The target was a DUF2116 family Zn-ribbon domain-containing protein from unclassified Bacteroidota.

Target sequence: MKERKCLECSEVIYGRSDKKFCSDQCRNTFNNRTNSISNTYIRKVNYIIRKNRKILEESLENSEKDAIRINRKKLIDKGFNFDYYTNIYKTQNNKYYYFSYEYGFTKIDDEYYTVVLRREYLNE

Starting nanobody, numbered sequentially along the chain: QVQLVESGGGLVQAGASLRLSCAASGSSSGFYTLSMGWYRQAPGKQRELVAAIDGDGGSTNYADSVKGRFTISRDRAKNMVYLQMNSLKPEDTAVYYCNFEYYDRGRFRNSWGQGTQVTVSS

The two are predicted to dock like this:
């Protein structure tokens, strides 16, 4: 019969075959540590996306609500992270707009991006 | 709201050519065009994309059934989009609709034309 070990303390477990912890205390310690790691990652990603949103928002504040063209270097200099977003909008020509909440961007070419606001995401 | 008017449809024989035009008008300099496209709907069938072109750049997309025969193009100064249809077949018979996908005052919108009939006889 294989010995089963507690996921937290590594002591042998007795009882039901689906038991993963030797005690409620070990289960709670394991779950608390795991949740803390996950929450740290969630906060990190959310910080990146919020920073991106702020960069895009500021880019539009000088344009009086129109879509604007912005240089890629300017986005990079502000610390924009092109890998993180909340969702996408796909045009009928398969062009993707990437959104950090209500502010989005799309690539025009190697030098320029278009920045937009989509008020539909604000339930307006 | 952007208003669209198609023209250029008609009855032609197989192998002929037609050029469809779509004129956009409406809210003045307040909208940004995301993409433009032509769709068609034959009787008893669902509306399908025929061709699309970016509002910025020049990237295009075509349905497989029309590649090599149809060409989409645009004139930004006139707010026009065109569909050049060559080597027409009876299977191309449909009502053709223009669509502008655009951004206006923080909203993504679509406008459709009323449609223009294209009929290709054998």
């Amino acid at each position: 019969m294989k010995e089963r070990k507690c996921l937290e303390c590594s002591e042998v477990i007795y009882g039901r075959s689906d038991k993963k912890f030797c005690s409620d205390q070990c289960r709670n310690t394991f779950n608390n540590r795991t949740n803390s790691i996950s929450n740290t990652y969630i906060r990190k990603v959310n910080y990146i996306i919020r920073k991106n949103r702020k960069i895009l928002e500021e880019s539009l504040e000088n344009s009086e609500k129109d879509a604007i063209r912005i240089n890629r270097k300017k986005l990079i200099d502000k610390g924009f992270n092109f890998d993180y977003y909340t969702n996408i909008y796909k045009t009928q020509n398969n062009k993707y707009y990437y959104f950090s909440y209500e502010y989005g961007f799309t690539k025009i070419d190697d030098e320029y991006y278009t920045v937009v606001l989509r008020r539909e995401y604000l339930n307006e | 709201q952007v208003q669209l008017v198609e023209s250029g449809g008609g009855l032609v024989q197989a192998g002929a050519s037609l050029r469809l035009s779509c004129a956009a008008s409406g809210s003045s300099s307040g909208f940004y065009t995301l993409s433009m496209g032509w769709y068609r709907q034959a009787p008893g069938k669902q509306r399908e994309l025929v061709a699309a072109i970016d509002g910025d750049g020049g990237s295009t997309n075509y349905a497989d059934s029309v590649k090599g025969r149809f060409t989409i193009s645009r004139d930004r100064a006139k707010n026009m989009v065109y569909l050049q249809m060559n080597s027409l077949k009876p299977e191309d018979t449909a009502v053709y609709y223009c669509n502008f996908e655009y951004y206006d005052r923080g909203r993504f919108r679509n406008s459709w034309g009323q449609g223009t009939q294209v009929t290709v006889s054998s």

All structures and binding effects described here were computed, not measured.

## Variant 1: N99E

N99E left the predicted affinity essentially unaltered. In the binder's CDR3, Asn99 had hydrogen-bonded to target Gln92, whereas the longer glutamate bonded to neighboring Asn93. Binder Leu34 also lost contact with target Tyr97. Trading one amide partner for another seemed to gain nothing, and Asn99 stayed.

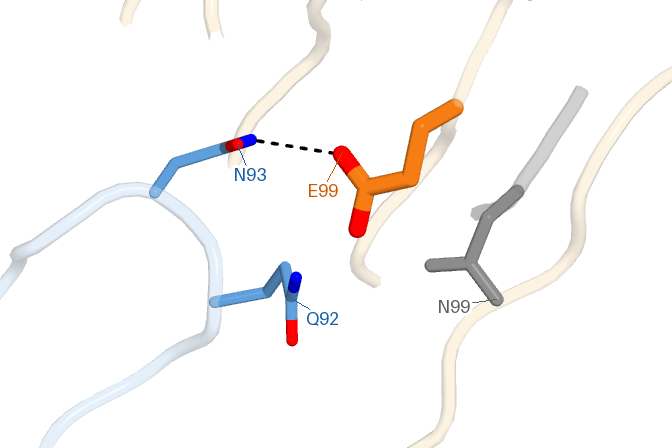
N99E beside target Gln92 and Asn93, with the old side chain in gray, the new one in orange and target residues in blue. The close-ups each come from a single predicted structure, whose polar contacts are dashed; the discussion ignores those that don't recur across predictions.

## Variant 2: E101R

Versus the parent sequence, E101R was predicted to be the weaker binder. Glu101 in CDR3 had rested against target Thr91 and hydrogen-bonded to Tyr89 and the Gln92 backbone. The arginine variant could not be placed with confidence, so any explanation was tentative, but a long, positive hydrogen-bond donor would be a poor stand-in for a carboxylate acceptor.

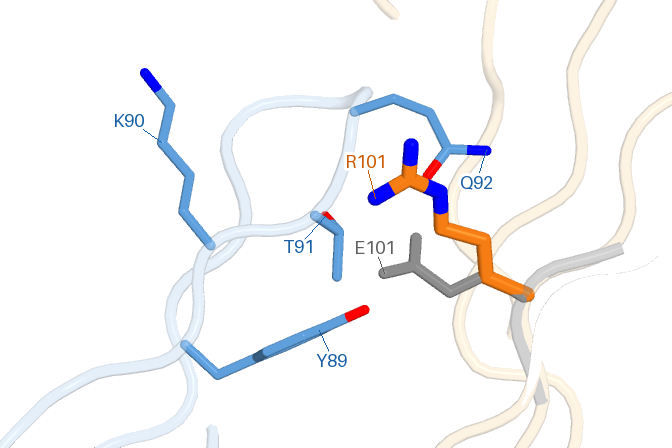
E101R with target Tyr89, Lys90, Thr91 and Gln92.

## Variant 3: R107G

Under R107G, the computed affinity hardly moved. Arg107 in CDR3 had lain against Arg119 and Glu120 of a target helix and hydrogen-bonded to the Glu124 backbone. Glycine only grazed Glu120, and binder Tyr32 lost its hydrogen bond to target Thr114. The arginine apparently contributed little overall, though it remained for now.

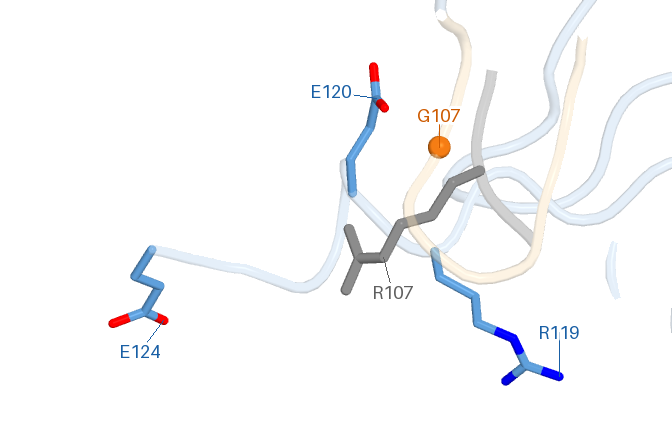
R107G with target Arg119, Glu120 and Glu124.

## Variant 4: R107Y

With R107Y included, the nanobody was expected to outbind the parent sequence. Tyrosine kept the packing against target Arg119 and Glu120 but gave up the bond to Glu124. New backbone-mediated hydrogen bonds linked binder Ser35 to target Gln92 and binder Arg105 to target Arg119, while the bond from binder Tyr32 to target Thr114 disappeared.

A neutral ring may have covered the aliphatic stems of the helix residues without bringing positive charge near Arg119. Glycine would have removed that charge too, but offered almost no packing surface. R107Y became part of the parent sequence.

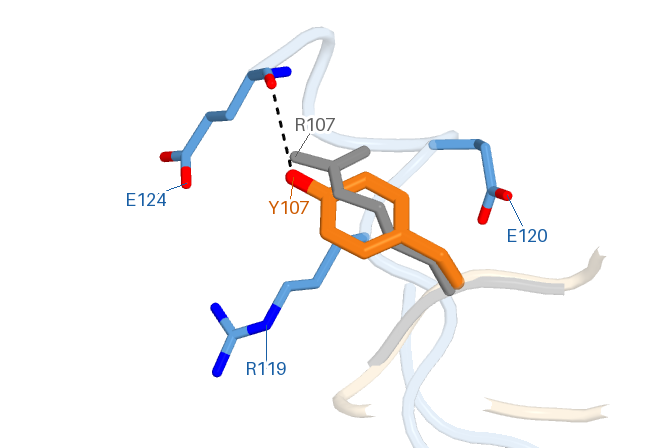
R107Y with target Arg119, Glu120 and Glu124.

## Variant 5: Y103L

Y103L greatly improved the predicted affinity. Tyr103 in CDR3 had contacted target Asp66, Ala67, Val116 and Leu117, hydrogen-bonding to the backbones of Asp66 and Leu117. Leucine kept only the packing against Asp66 and Val116. Binder Ala52 also lost contact with target Gln92, and binder Arg105 and Tyr107 lost their links to target Arg119.

In exchange, Tyr32 in CDR1 settled against target Val116 and Tyr97 and hydrogen-bonded to the latter. The smaller leucine plausibly made room for that ring while still offering Val116 a hydrophobic partner. Y103L was carried forward alongside R107Y.

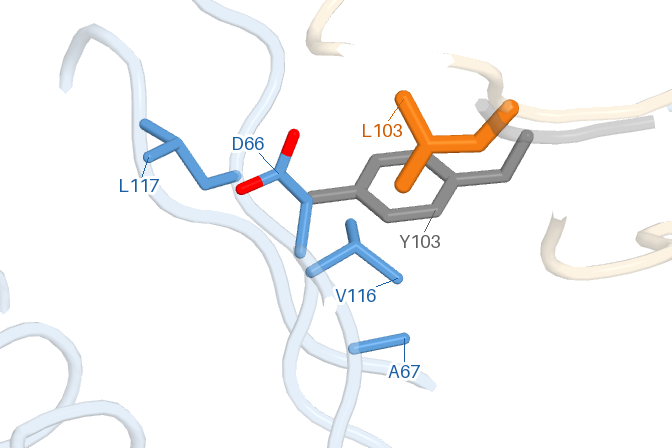
Y103L with target Asp66, Ala67, Val116 and Leu117.

## Variant 6: M36V

The M36V variant was modelled as about as good a binder as the parent sequence. Both methionine and valine at this CDR1 position only brushed target Gln92. Binder Asn61 gained hydrogen bonds to target Asn93, and binder Asn99 gained a backbone bond to Gln92, to no evident benefit. Met36 was retained.

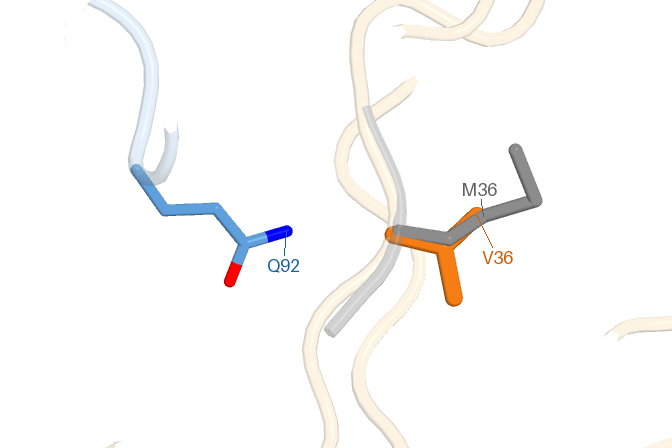
M36V with target Gln92.

## Variant 7: S35F

Under S35F, the predicted affinity fell steeply. Ser35 in CDR1 had nestled against target Gln92 and hydrogen-bonded to it. Phenylalanine lay against Asn93 instead, and the nanobody shifted on the target. Binder Tyr39 and Asn99 gained bonds to Asn93, but binder Tyr32 lost target Tyr97 and Val116 and picked up Lys65. The ring was probably too bulky to sit beside this target loop.

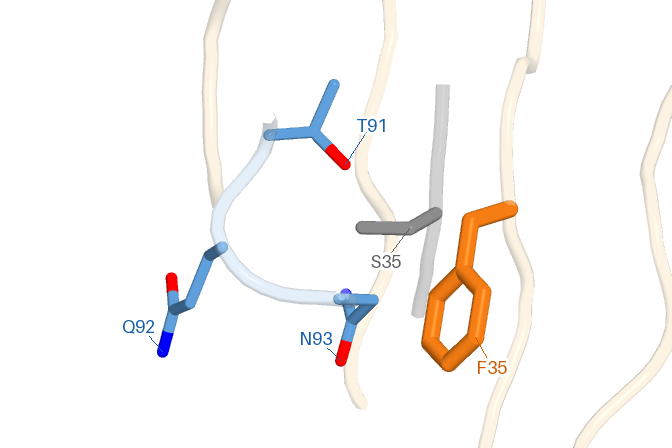
S35F with target Thr91, Gln92 and Asn93.

## Variant 8: S35I

Carrying S35I, the nanobody was expected to fall far short of the parent sequence. Isoleucine likewise traded the serine's contacts with target Gln92 for packing on Asn93, and the binding orientation changed. Binder Tyr32 left target Tyr97 and Thr114 for Lys65. New hydrogen bonds from binder Tyr39 and Asp56 to target Asn93 and Arg69, respectively, did not compensate. Aliphatic bulk seemed as unwelcome as aromatic bulk.

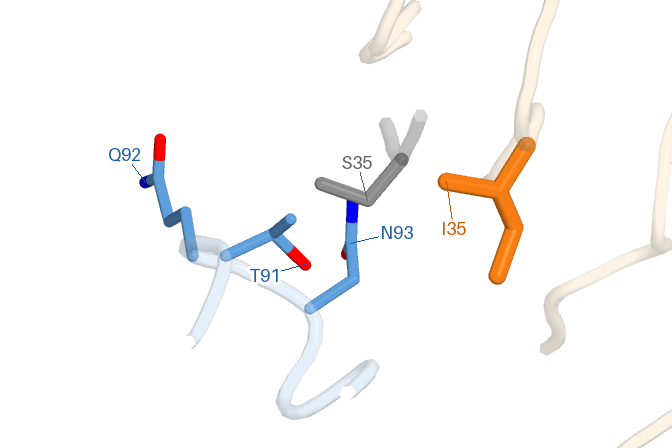
S35I with target Thr91, Gln92 and Asn93.

## Variant 9: G106D

G106D compromised the computed affinity. Gly106 in CDR3 had used its backbone to hydrogen-bond with target Asp66, Arg119 and Glu120. Aspartate kept only the Arg119 bond, adding a salt bridge to that residue and packing against it and Leu117. Binder Arg105 gained a backbone bond to Asp66.

The new carboxylate, however, sat close to the negative charge of target Asp66. That repulsion and the lost backbone bonds probably outweighed the salt bridge, and glycine was kept.

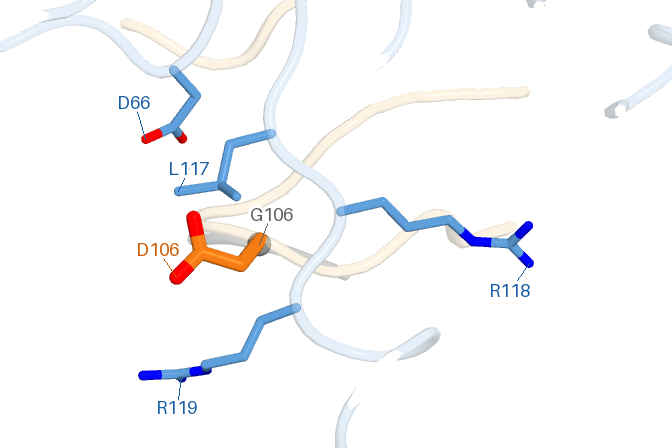
G106D with target Asp66, Leu117, Arg118 and Arg119.

## Variant 10: S35T

Compared with the parent sequence, S35T was predicted to bind about equally well. Threonine also exchanged the serine's contacts with target Gln92 for packing on Asn93, but binder Glu101 and Asn110 made new contacts with Gln92. The salt bridge from binder Asp54 to target Lys95 was lost.

Since the serine's hydrogen bond proved dispensable, size was the likelier problem with phenylalanine and isoleucine. Ser35 remained in place.

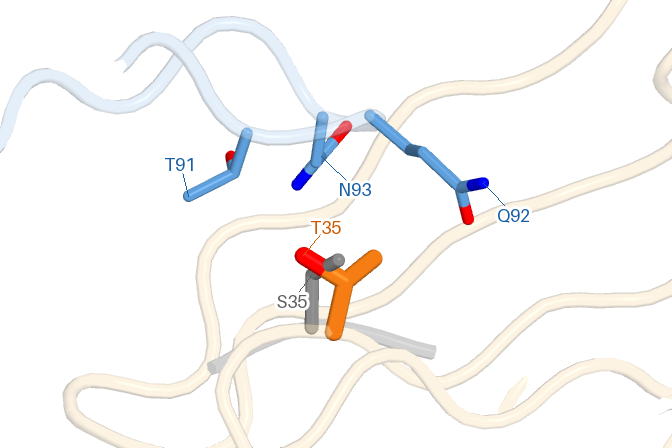
S35T with target Thr91, Gln92 and Asn93.

## Variant 11: S29G

Under S29G, the modelled affinity stayed roughly where it was. Ser29 in CDR1 had made no consistent contact with the target, and glycine came only marginally within reach of target Lys65. This position appeared peripheral, and the substitution was not kept.

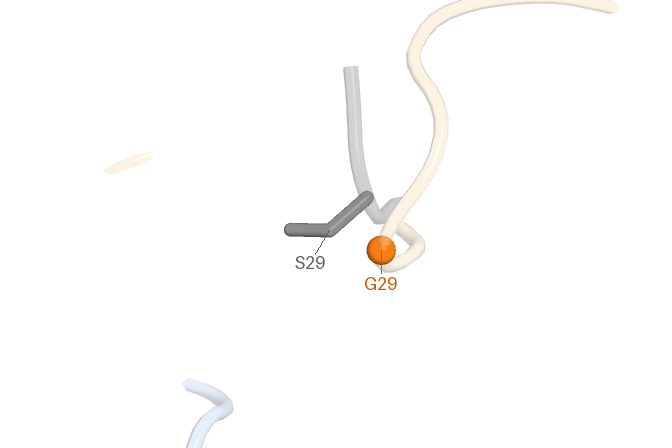
S29G, with no target residue near enough to be drawn.

## Variant 12: G37L

With G37L present, predicted binding tracked the parent sequence closely. Gly37 in CDR1 had scarcely reached target Gln92, whereas leucine packed against it. Binder Glu101 also gained contact with Gln92, and binder Asn61 bonded to target Asn93, but binder Ser35 lost both its packing and its hydrogen bond with Gln92. The gains and losses seemed to cancel, so Gly37 stayed.

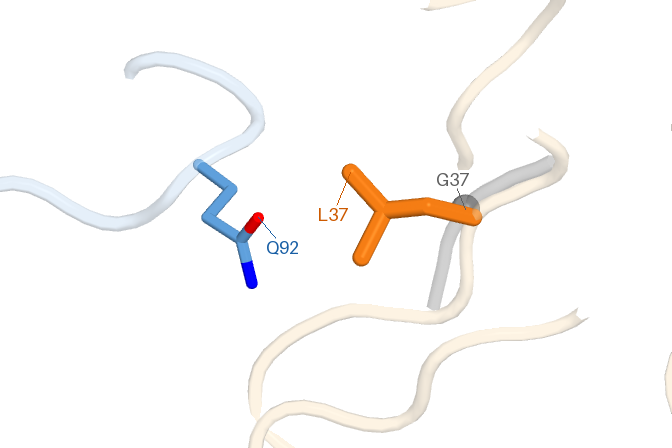
G37L with target Gln92.

## Variant 13: E101N

E101N severely compromised the predicted affinity. The shorter, neutral asparagine kept the binder's contacts with target Thr91 and the Gln92 backbone, but lost the glutamate's packing and hydrogen bond with Tyr89. It engaged Gln92 and Asn93 more closely instead, and binder Ser35 and Tyr39 also gained bonds to that loop.

Meanwhile, binder Tyr32 lost target Tyr97, and binder Leu34 lost target Tyr89. Taken with E101R, this suggested that glutamate had the length and accepting ability to reach Tyr89, and that extra loop bonds could not replace contact with the target's tyrosines.

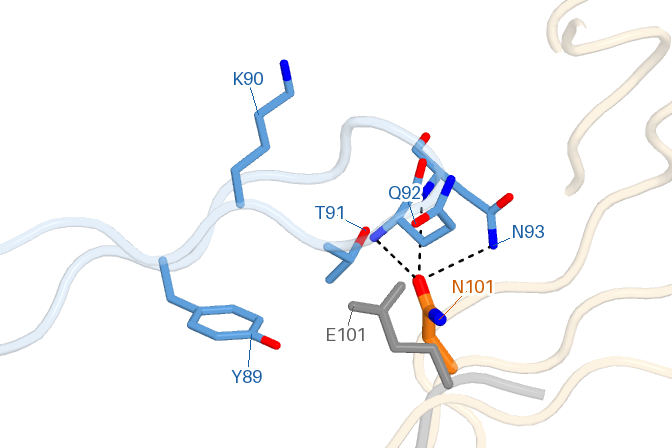
E101N with target Tyr89, Lys90, Thr91, Gln92 and Asn93.

## Variant 14: T60L

Against the parent sequence, T60L was computed to be the weaker binder. Threonine and leucine at this CDR2 position each made only glancing contact with target Asn93. Binder Ser35 lost its hold on target Gln92, while binder Arg76 moved clear of the like-charged target Arg69. These contacts did not explain the decline, as other variants had tolerated the same loss at Ser35.

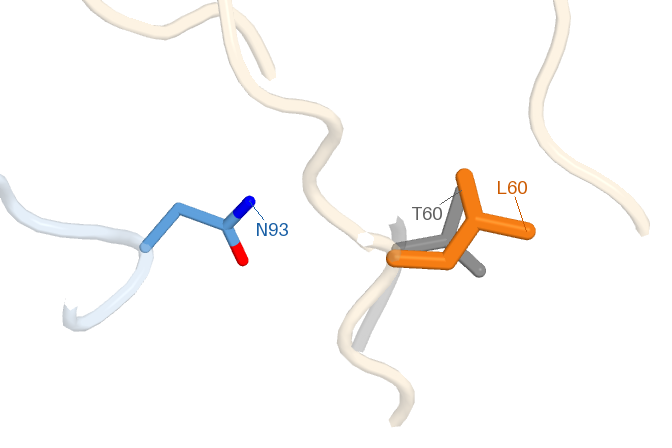
T60L with target Asn93.

## Variant 15: D54E

Under D54E, the predicted affinity moved downward. Asp54 in CDR2 had hydrogen-bonded to target Asn93 while packing against Lys95 and forming a salt bridge with it. Glutamate preserved both Lys95 interactions but lost Asn93. Binder Tyr39 gained packing on target Gln92, yet binder Tyr32 and Leu34 came away from target Tyr97 and Tyr89, respectively. The extra methylene probably upset the spacing despite the unchanged charge, so Asp54 was retained.

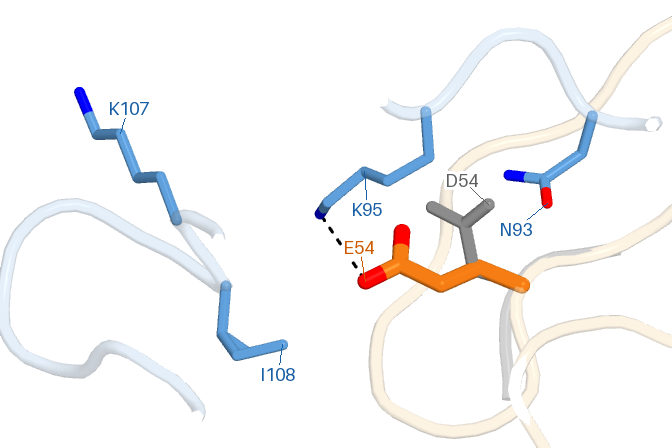
D54E with target Asn93, Lys95, Lys107 and Ile108.

## What the predictions favored

The best design combined R107Y and Y103L. It was predicted to bind far better than the starting nanobody, with a confidently modelled interface.

Final sequence: QVQLVESGGGLVQAGASLRLSCAASGSSSGFYTLSMGWYRQAPGKQRELVAAIDGDGGSTNYADSVKGRFTISRDRAKNMVYLQMNSLKPEDTAVYYCNFEYLDRGYFRNSWGQGTQVTVSS

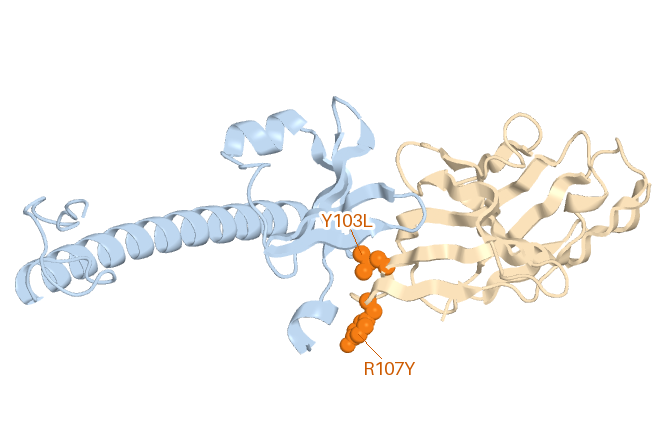
The final complex, with the target in pale blue, the binder in pale orange and the substituted side chains as orange spheres.

The predictions favored aromatic and aliphatic cover for the target's strands, supplied by binder Tyr32 on Tyr97 and Val116, Leu34 on Tyr89 and Tyr97, and Phe108 on Tyr89 and Phe99. Binder position 103 did better with a compact leucine against target Val116. At the target helix, they favored glycine at binder position 106 for backbone bonding and tyrosine at 107, which in the final model lay against Glu120 and hydrogen-bonded to Asn123.

Around the target's Gln92 and Asn93 loop, they favored polar side chains of the right length: serine or threonine at binder position 35, glutamate at 101 to reach target Tyr89, and aspartate at 54 to engage target Asn93 and Lys95. They disfavored bulk at binder position 35, leucine at 60, a negative charge beside target Asp66, and substitutions that pulled binder Tyr32 away from target Tyr97.